# Reshaping a minibinder against a DinB family protein

A lone histidine stood out in the binding site, a ring-shaped side chain able to give or accept a hydrogen bond on a mostly helical surface of leucines, alanines and polar residues. The target was a DinB family protein from Bacteroidota, possibly a single domain of it, and its partner was a 90-residue minibinder. All structures and binding effects described here came from prediction, and none was measured.

Target sequence: MAPSYLSSSGTPEALPQALTASALKTVSAFKNLSPKQWTFRYAPEKWTPGMILQHLIDTEHIFTYRALCFSRADKTVLPGFDENAYAKIYNQMDLEPEKTCHAFSVTRAATLQLFEACSPLMLGYSGTANNTQWTVNELGWAIVNHNVHHLQILQTQYLSKL

Starting binder sequence: MKKRRKKLSPKEFKEILEIAEDFLEKAKELVLIFAEKIVKDGKTSKKNDKIVSFLLRLLMYFQIFLMSLQAFFKFLKKEEEEEEEEDDDP

Computed backbone of the complex, before any changes:
């Protein structure tokens, strides 16, 4: 169930810079989209870039909740989530580009605080989420890798077709 | 007492924010290029890593600050438009 790109992990020491750099790259990519690009679907069932950015925000909240729990040695087994079911709710949201990019940036700032408050020992703590075992450090890198994955989709499936 | 001096119009304030945004985008690009080149050159200095990390973090908070100013400006402009509509009588 977890995609292979999420399991690629870097060092704890490189994580804060990777979180910061990936956030800056993500905002640059999404805020520079035209209004036409922002609402484009390359196929009828595919998400718009606005929905993709909100999905990045939602997933980051979930991953940081998992990281919080595991960093506190909480052994509760945590569930996955249905990203398509979440995306269906997005039509109730105002996914205005500047507002959504702002929300993403604020979310990343909180993420950085969470991981930077972890000692090296806490970054090695682990738990089970979505039937996969994760360390706290691995969850941090999963946030970075998830951003990179969706930026590649944006470039290859959305911007290449306009 | 000084005579009333020039103040920023909404148009001038918007232009200043656009300049700041362009500067931010260029600064982000420069720092990310530096980070990539230092890593590729087999860097061994923890100072360089910390400096790059600090600059990236500073740029991220500056970005949040500018987005907040833009949101506030939009709020003030919306309030002005609503006041004008309330003053119009049928």
């Amino acid at each position: 169930m977890a995609p292979s790109y999420l399991s690629s992990s870097g060092t704890p020491e490189a994580l804060p810079q990777a979180l910061t750099a990936s956030a800056l790259k993500t905002v640059s990519a999404f805020k520079n989209l035209s209004p036409k690009q922002w609402t484009f679907r390359y196929a009828p069932e595919k998400w718009t870039p606005g929905m993709i950015l909100q999905h990045l925000i939602d997933t980051e909240h979930i991953f940081t909740y998992r990281a919080l729990c595991f960093s506190r040695a909480d052994k509760t087994v945590l569930p996955g989530f249905d990203e398509n079911a979440y995306a269906k709710i997005y039509n109730q949201m105002d996914l205005e580009p500047e507002k959504t990019c702002h929300a993403f940036s604020v979310t990343r700032a909180a993420t950085l605080q969470l991981f930077e408050a972890c000692s090296p020992l806490m970054l090695g703590y682990s738990g089970t989420a979505n039937n996969t075992q994760w360390t706290v450090n691995e969850l941090g890198w999963a946030i970075v890798n998830h951003n990179v994955h969706h930026l590649q989709i944006l470039q290859t499936q959305y911007l290449s077709k306009l | 007492m000084k005579k009333r001096r020039k103040k920023l119009s909404p148009k001038e304030f918007k232009e200043i924010l656009e300049i700041a945004e362009d500067f931010l985008e260029k600064a982000k690009e420069l720092v990310l290029i530096f980070a990539e080149k230092i890593v590729k050159d087999g860097k061994t200095s923890k100072k360089n890593d910390k400096i790059v990390s600090f600059l990236l973090r500073l740029l991220m908070y500056f970005q949040i600050f500018l987005m907040s100013l833009q949101a506030f400006f939009k709020f003030l402009k919306k309030e002005e438009e609503e006041e004008e509509e309330e003053d119009d009588d049928p």

The binder presented two helices to the target. Its first helix lay along the target stretch from Ala21 to Lys31. Its second ran from the target's Gln17 and Thr20, past Leu112 and Ser105, to that histidine, His102, and the nearby Glu96 and Glu98. Each round made one change to the running best, which at first was the starting design.

## Round 1: Val52 to Thr

Changing the binder's Val52 to Thr was predicted to impair binding severely. The valine, on the second helix, had only grazed the target's Gln17, yet the variant could not be placed reliably on the target. Threonine has nearly the same shape, with a hydroxyl in place of a methyl group. So marginal a contact did not explain the loss, and the starting design was kept.

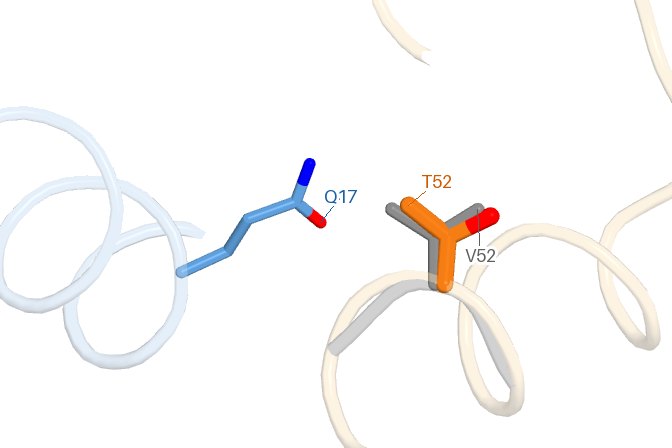
Binder Val52 to Thr beside target Gln17, with the old side chain in gray, the new one in orange and the target in blue. In every panel, a dashed line is a polar contact in that particular model; the text follows the consensus of the predictions, so the two can differ.

## Round 2: Ser68 to Gln

With Gln in place of Ser68, the binder scored far below the running best. The serine, further along the second helix, had formed a hydrogen bond with the target's His102, and without it no dependable complex emerged. Glutamine can also form hydrogen bonds, but its polar group sits much further from the backbone, perhaps too far for a partner this close.

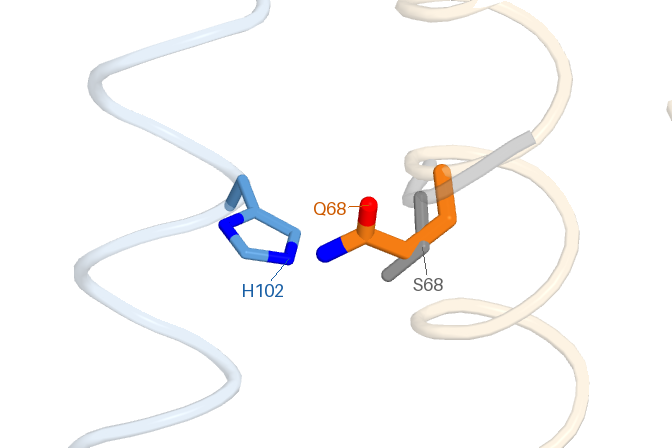
Binder Ser68 to Gln, shown with target His102.

## Round 3: Glu25 to Leu

The change from Glu25 to Leu on the binder's first helix was predicted to be very harmful. The glutamate had hydrogen-bonded to the target's Ser28 and lain against the target's Lys31, forming a salt bridge with it. Leucine offers bulk but can make neither polar interaction, which may be why the variant found no convincing position on the target.

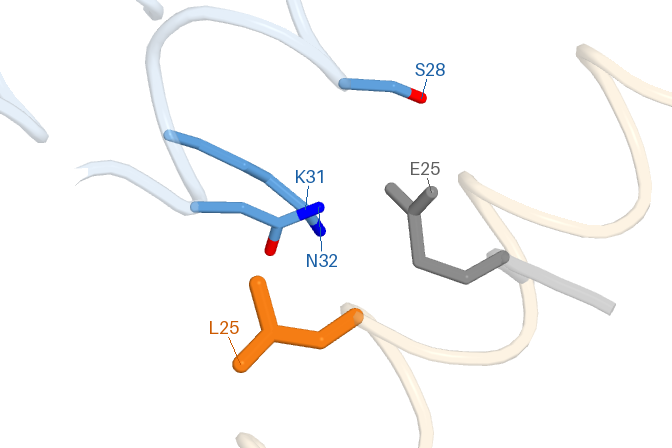
Binder Glu25 to Leu, superposed on the earlier design's pose, with target Ser28, Lys31 and Asn32.

## Round 4: Arg57 to Asp

Replacing the binder's Arg57 with Asp came out far behind in the prediction. From the second helix, the arginine had rested on the target's Leu112 and paired its charge with the target's Glu116. The variant's binding mode was left unresolved. Aspartate was probably too short to cover the leucine, and it would also have brought a negative charge toward the glutamate.

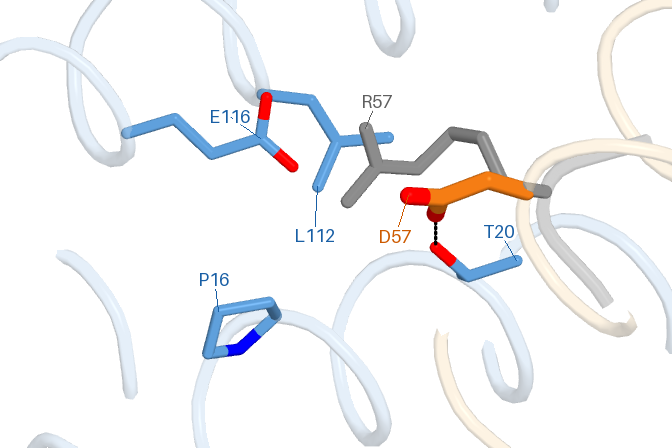
Binder Arg57 to Asp among target Pro16, Thr20, Leu112 and Glu116.

## Round 5: Glu25 to Gln

A binder carrying Gln instead of Glu25 was predicted to bind much more weakly. Glutamine keeps the length of glutamate and could in principle still have hydrogen-bonded to the target's Ser28, but it has no charge to offer the target's Lys31. No trustworthy arrangement of the complex was found, suggesting that the negative charge itself mattered.

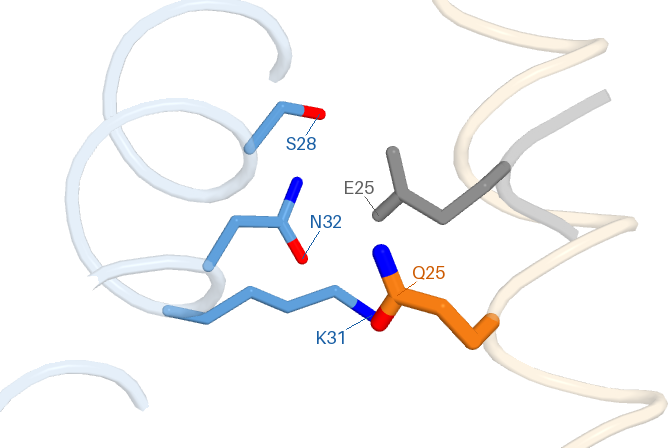
Binder Glu25 to Gln, overlaid on the earlier design's pose, with target Ser28, Lys31 and Asn32.

## Round 6: Met60 to Trp

Exchanging the binder's Met60 for Trp was predicted to impair binding greatly. The methionine sat in the middle of the second helix, nestled against the target's Thr20, Ala109 and Leu112. A slender, flexible chain can adapt to such a space, whereas a rigid indole needs much more room. Crowding was a plausible cause, although the variant gave no reliable complex in which to check it.

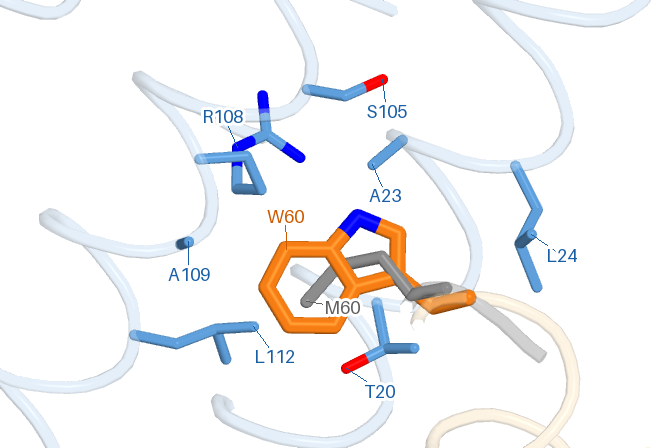
Binder Met60 to Trp, surrounded by target residues including Thr20, Leu24, Ala109 and Leu112.

## Round 7: Glu25 to Ala

The binder with Glu25 changed to Ala scored far below the running best. A methyl group could replace neither the hydrogen bond to the target's Ser28 nor the salt bridge to Lys31, and the variant did not settle on the target. Since alanine is unlikely to clash, the result pointed to the loss of something useful that glutamate had supplied.

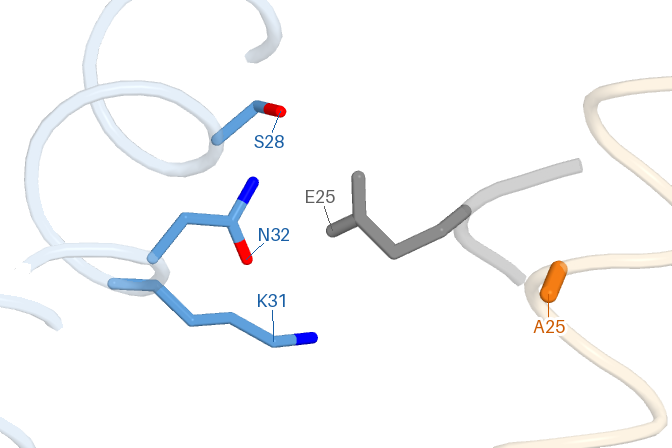
Binder Glu25 to Ala, facing target Ser28, Lys31 and Asn32.

## Round 8: Arg57 to Tyr

Putting Tyr in place of the binder's Arg57 was predicted to be harmless, leaving the design about level with the running best. The salt bridge to the target's Glu116 disappeared, but the ring kept the contact with Leu112, and the binder's Tyr61 came to rest on the target's Ala109. Set beside the aspartate result, this suggested that the positive charge was dispensable if the side chain still covered Leu112, though the added contact may have compensated. With no clear gain, the arginine stayed.

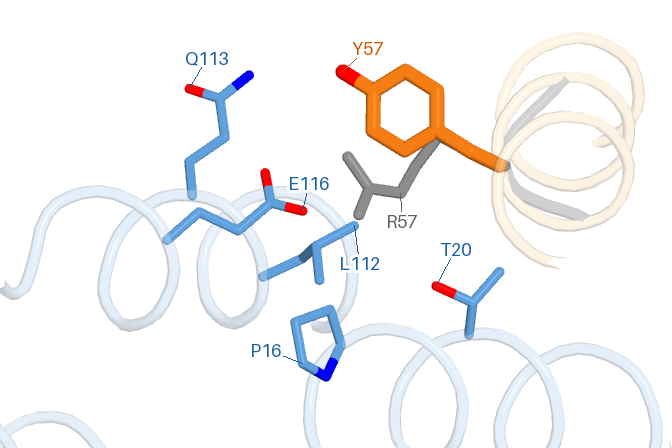
Binder Arg57 to Tyr, with target Pro16, Thr20, Leu112, Gln113 and Glu116.

## Round 9: Leu32 to Phe

Changing the binder's Leu32 to Phe was predicted to improve binding. On the first helix, both side chains lay against the target's Ala21 and Lys25. A small alanine and the hydrocarbon stem of a lysine make a shallow nonpolar surface, which the broader ring may have covered better.

The second helix adjusted too. The binder's Arg57 gained a hydrogen bond to the target's Thr20 and its Met60 reached the target's Leu24, while its Ile64 lost touch with the target's Val106. Part of the benefit may therefore have come from a shift in seating. Phe32 was carried forward in the new running best.

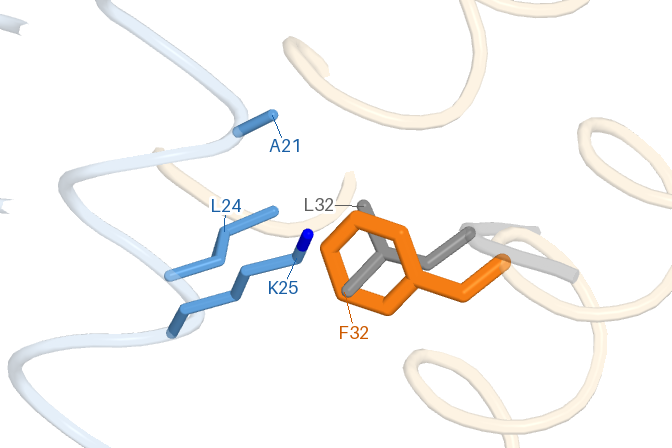
Binder Leu32 to Phe against target Ala21, Leu24 and Lys25.

## Round 10: Glu25 to Lys

Swapping the binder's Glu25 for Lys came out far behind in the prediction. In the running best, the glutamate's steady contact was its hydrogen bond to the target's Ser28. The lysine made no lasting contact with the target, and the binder's Arg57 also lost its bond to the target's Thr20. A positive charge was probably unwelcome so near the target's Lys31.

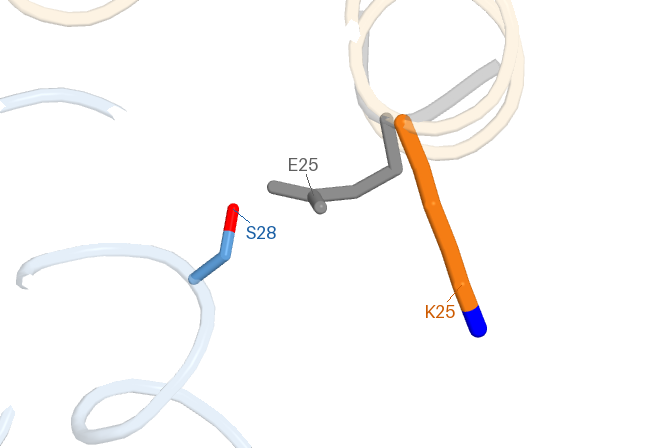
Binder Glu25 to Lys, shown with target Ser28.

## Round 11: Val52 to Thr

Made this time alongside Phe32, the binder's Val52 to Thr change was predicted to be very harmful. As before, the valine only brushed the target's Gln17, and the threonine variant could not be positioned with any certainty. The contacts gave no explanation. An effect on the binder's own packing was possible, but remained a guess.

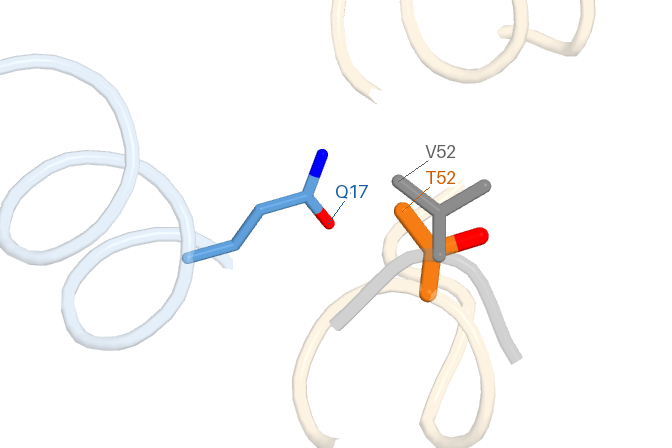
Binder Val52 to Thr near target Gln17.

## Round 12: Arg57 to Pro

With Arg57 changed to Pro, the binder was predicted to bind far more weakly. The arginine had been hydrogen-bonding to the target's Thr20 as well as engaging Leu112 and Glu116, and the variant yielded no credible complex. Proline lacks the reach of arginine or tyrosine. It also has no backbone amide hydrogen, so it may have distorted the helix that carried most of the interface.

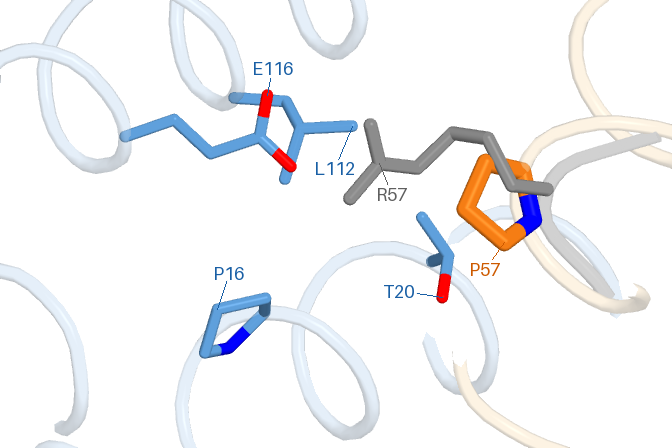
Binder Arg57 to Pro among target Pro16, Thr20, Leu112 and Glu116.

## Round 13: Ser68 to Asp

The variant with the binder's Ser68 changed to Asp scored below the running best. Locally it looked sound, since the aspartate kept the hydrogen bond to the target's His102 and also pressed against that residue. Elsewhere, the binder's Ile64 regained the target's Val106, but the binder's Arg57 lost its bond to the target's Thr20, and Met60 came away from the target's Leu24 and Leu112. Taken with the glutamine result, this suggested that anything larger than serine here might unseat the helix.

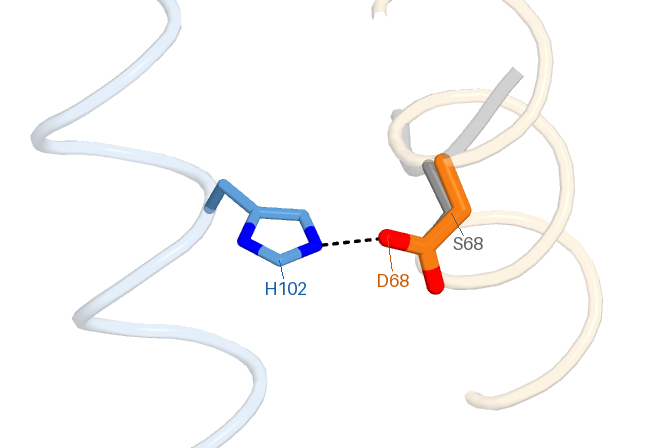
Binder Ser68 to Asp beside target His102.

## Round 14: Leu59 to Phe

Substituting Phe for the binder's Leu59 was predicted to impair binding. This second-helix position touched the target's Leu24 before and after, so the contacts did not account for the drop. The ring gained no new partner and may simply have fitted less well. The same exchange had helped at binder position 32, so its value appeared to depend on the surroundings.

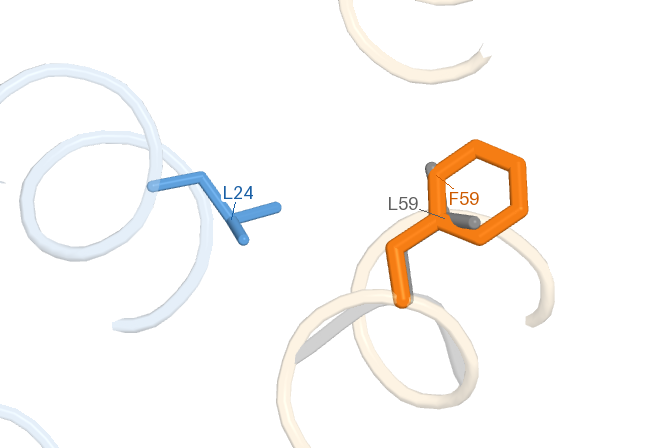
Binder Leu59 to Phe against target Leu24.

## Round 15: Met67 to Gln

With Gln replacing Met67, the binder was predicted to bind more tightly. The methionine, on the second helix, had leaned on the target's Val27, Cys101 and His102. Glutamine gave up Val27 but stayed against His102, and it formed hydrogen bonds to the backbone of Cys101 and to Ser105. Its amide apparently suited polar groups that methionine could only cover, and it reached them with a chain of similar length. Gln67 joined Phe32 in the running best.

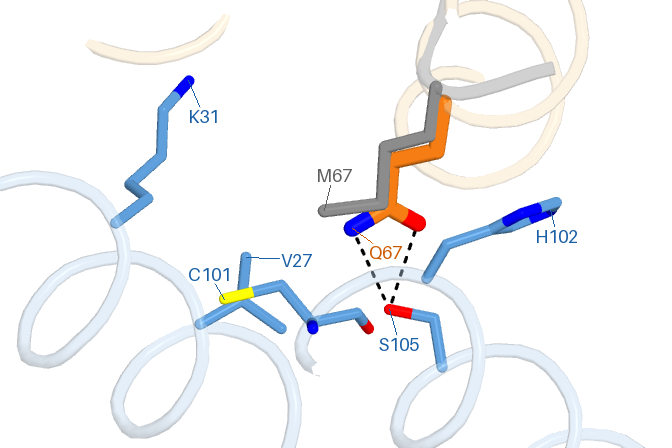
Binder Met67 to Gln, with target Val27, Lys31, Cys101, His102 and Ser105.

## Round 16: Glu25 to Gln

On this background, the binder's Glu25 to Gln change came out behind in the prediction. The glutamate in the running best was once more lying against the target's Lys31 and forming a salt bridge with it. Glutamine lost that engagement but preserved the hydrogen bond to the target's Ser28, while the binder's Glu21 came into contact with Lys31. The penalty was milder than in round 5, perhaps because the rest of the interface was now more secure, but the hydrogen bond alone did not seem to replace the charge.

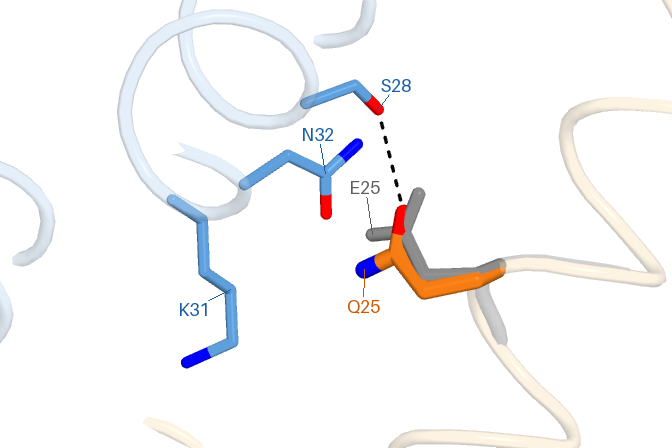
Binder Glu25 to Gln, facing target Ser28, Lys31 and Asn32.

## Round 17: Lys28 to Met

Changing the binder's Lys28 to Met was predicted to be very harmful. This first-helix lysine had laid its stem on the target's Leu24, while its amino group hydrogen-bonded to the Leu24 backbone and to the target's Ser28. Methionine kept only the nonpolar contact. The binder's Gln63 also lost its bond to the target's Ser105, although its Gln70 picked up a contact with the target's Glu98. The lysine's polar tip appeared to be an important anchor.

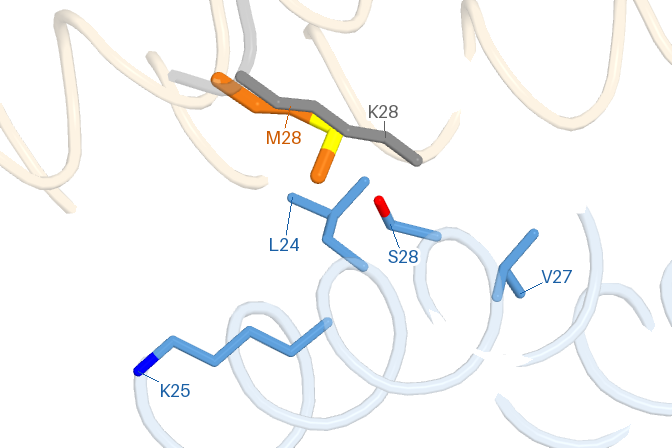
Binder Lys28 to Met, with target Leu24, Lys25, Val27 and Ser28.

## Round 18: Ser53 to Gln

The binder with Ser53 changed to Gln scored below the running best. The serine, on the second helix, had hydrogen-bonded to the target's Gln17, whereas the glutamine made only glancing contact with it. The longer chain probably carried its polar group past the partner, and the serine was retained.

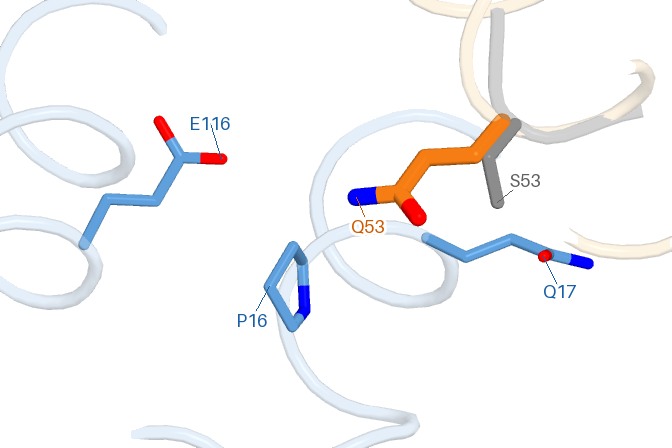
Binder Ser53 to Gln near target Pro16, Gln17 and Glu116.

## The best design

The best design overall was the one from round 15, carrying Leu32 to Phe and Met67 to Gln. It scored far above the starting design, and its interface was predicted with confidence.

Final binder sequence: MKKRRKKLSPKEFKEILEIAEDFLEKAKELVFIFAEKIVKDGKTSKKNDKIVSFLLRLLMYFQIFLQSLQAFFKFLKKEEEEEEEEDDDP

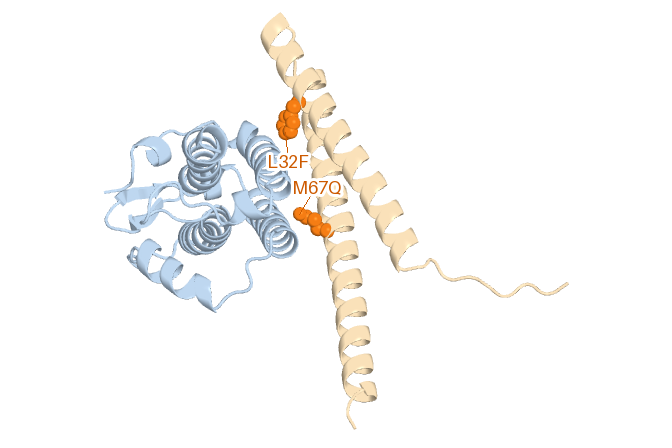
The whole final complex, with the target in pale blue, the binder in pale orange and the side chains that differ from the start as orange spheres.

## What this target wants from a binder

On the binder's first helix, the predictions favored an acid at position 25 for the target's Ser28 and Lys31, a lysine at 28 bonding to the target's Ser28 and Leu24 backbone, and an aromatic ring at 32 over the target's Ala21 and Lys25.

On the second helix, they favored Leu59 against the target's Leu24, a flexible Met60 by the target's Thr20 and Leu112, and a long or aromatic residue at 57, either Arg or Tyr, covering Leu112. The polar contacts were best served by small serines at 53 and 68, facing the target's Gln17 and His102, and by an amide at 67 reaching the target's Cys101 backbone and Ser105. The binder's Leu56, Gln63, Ile64 and Lys74 also carried the modelled interface, but they were never varied.

The predictions disfavored removing or reversing the charge at binder position 25, losing the polar tip at 28, placing rings at 59 or 60, enlarging either serine, and putting Asp or Pro at 57. They also favored Val over Thr at 52, for reasons the contacts did not reveal.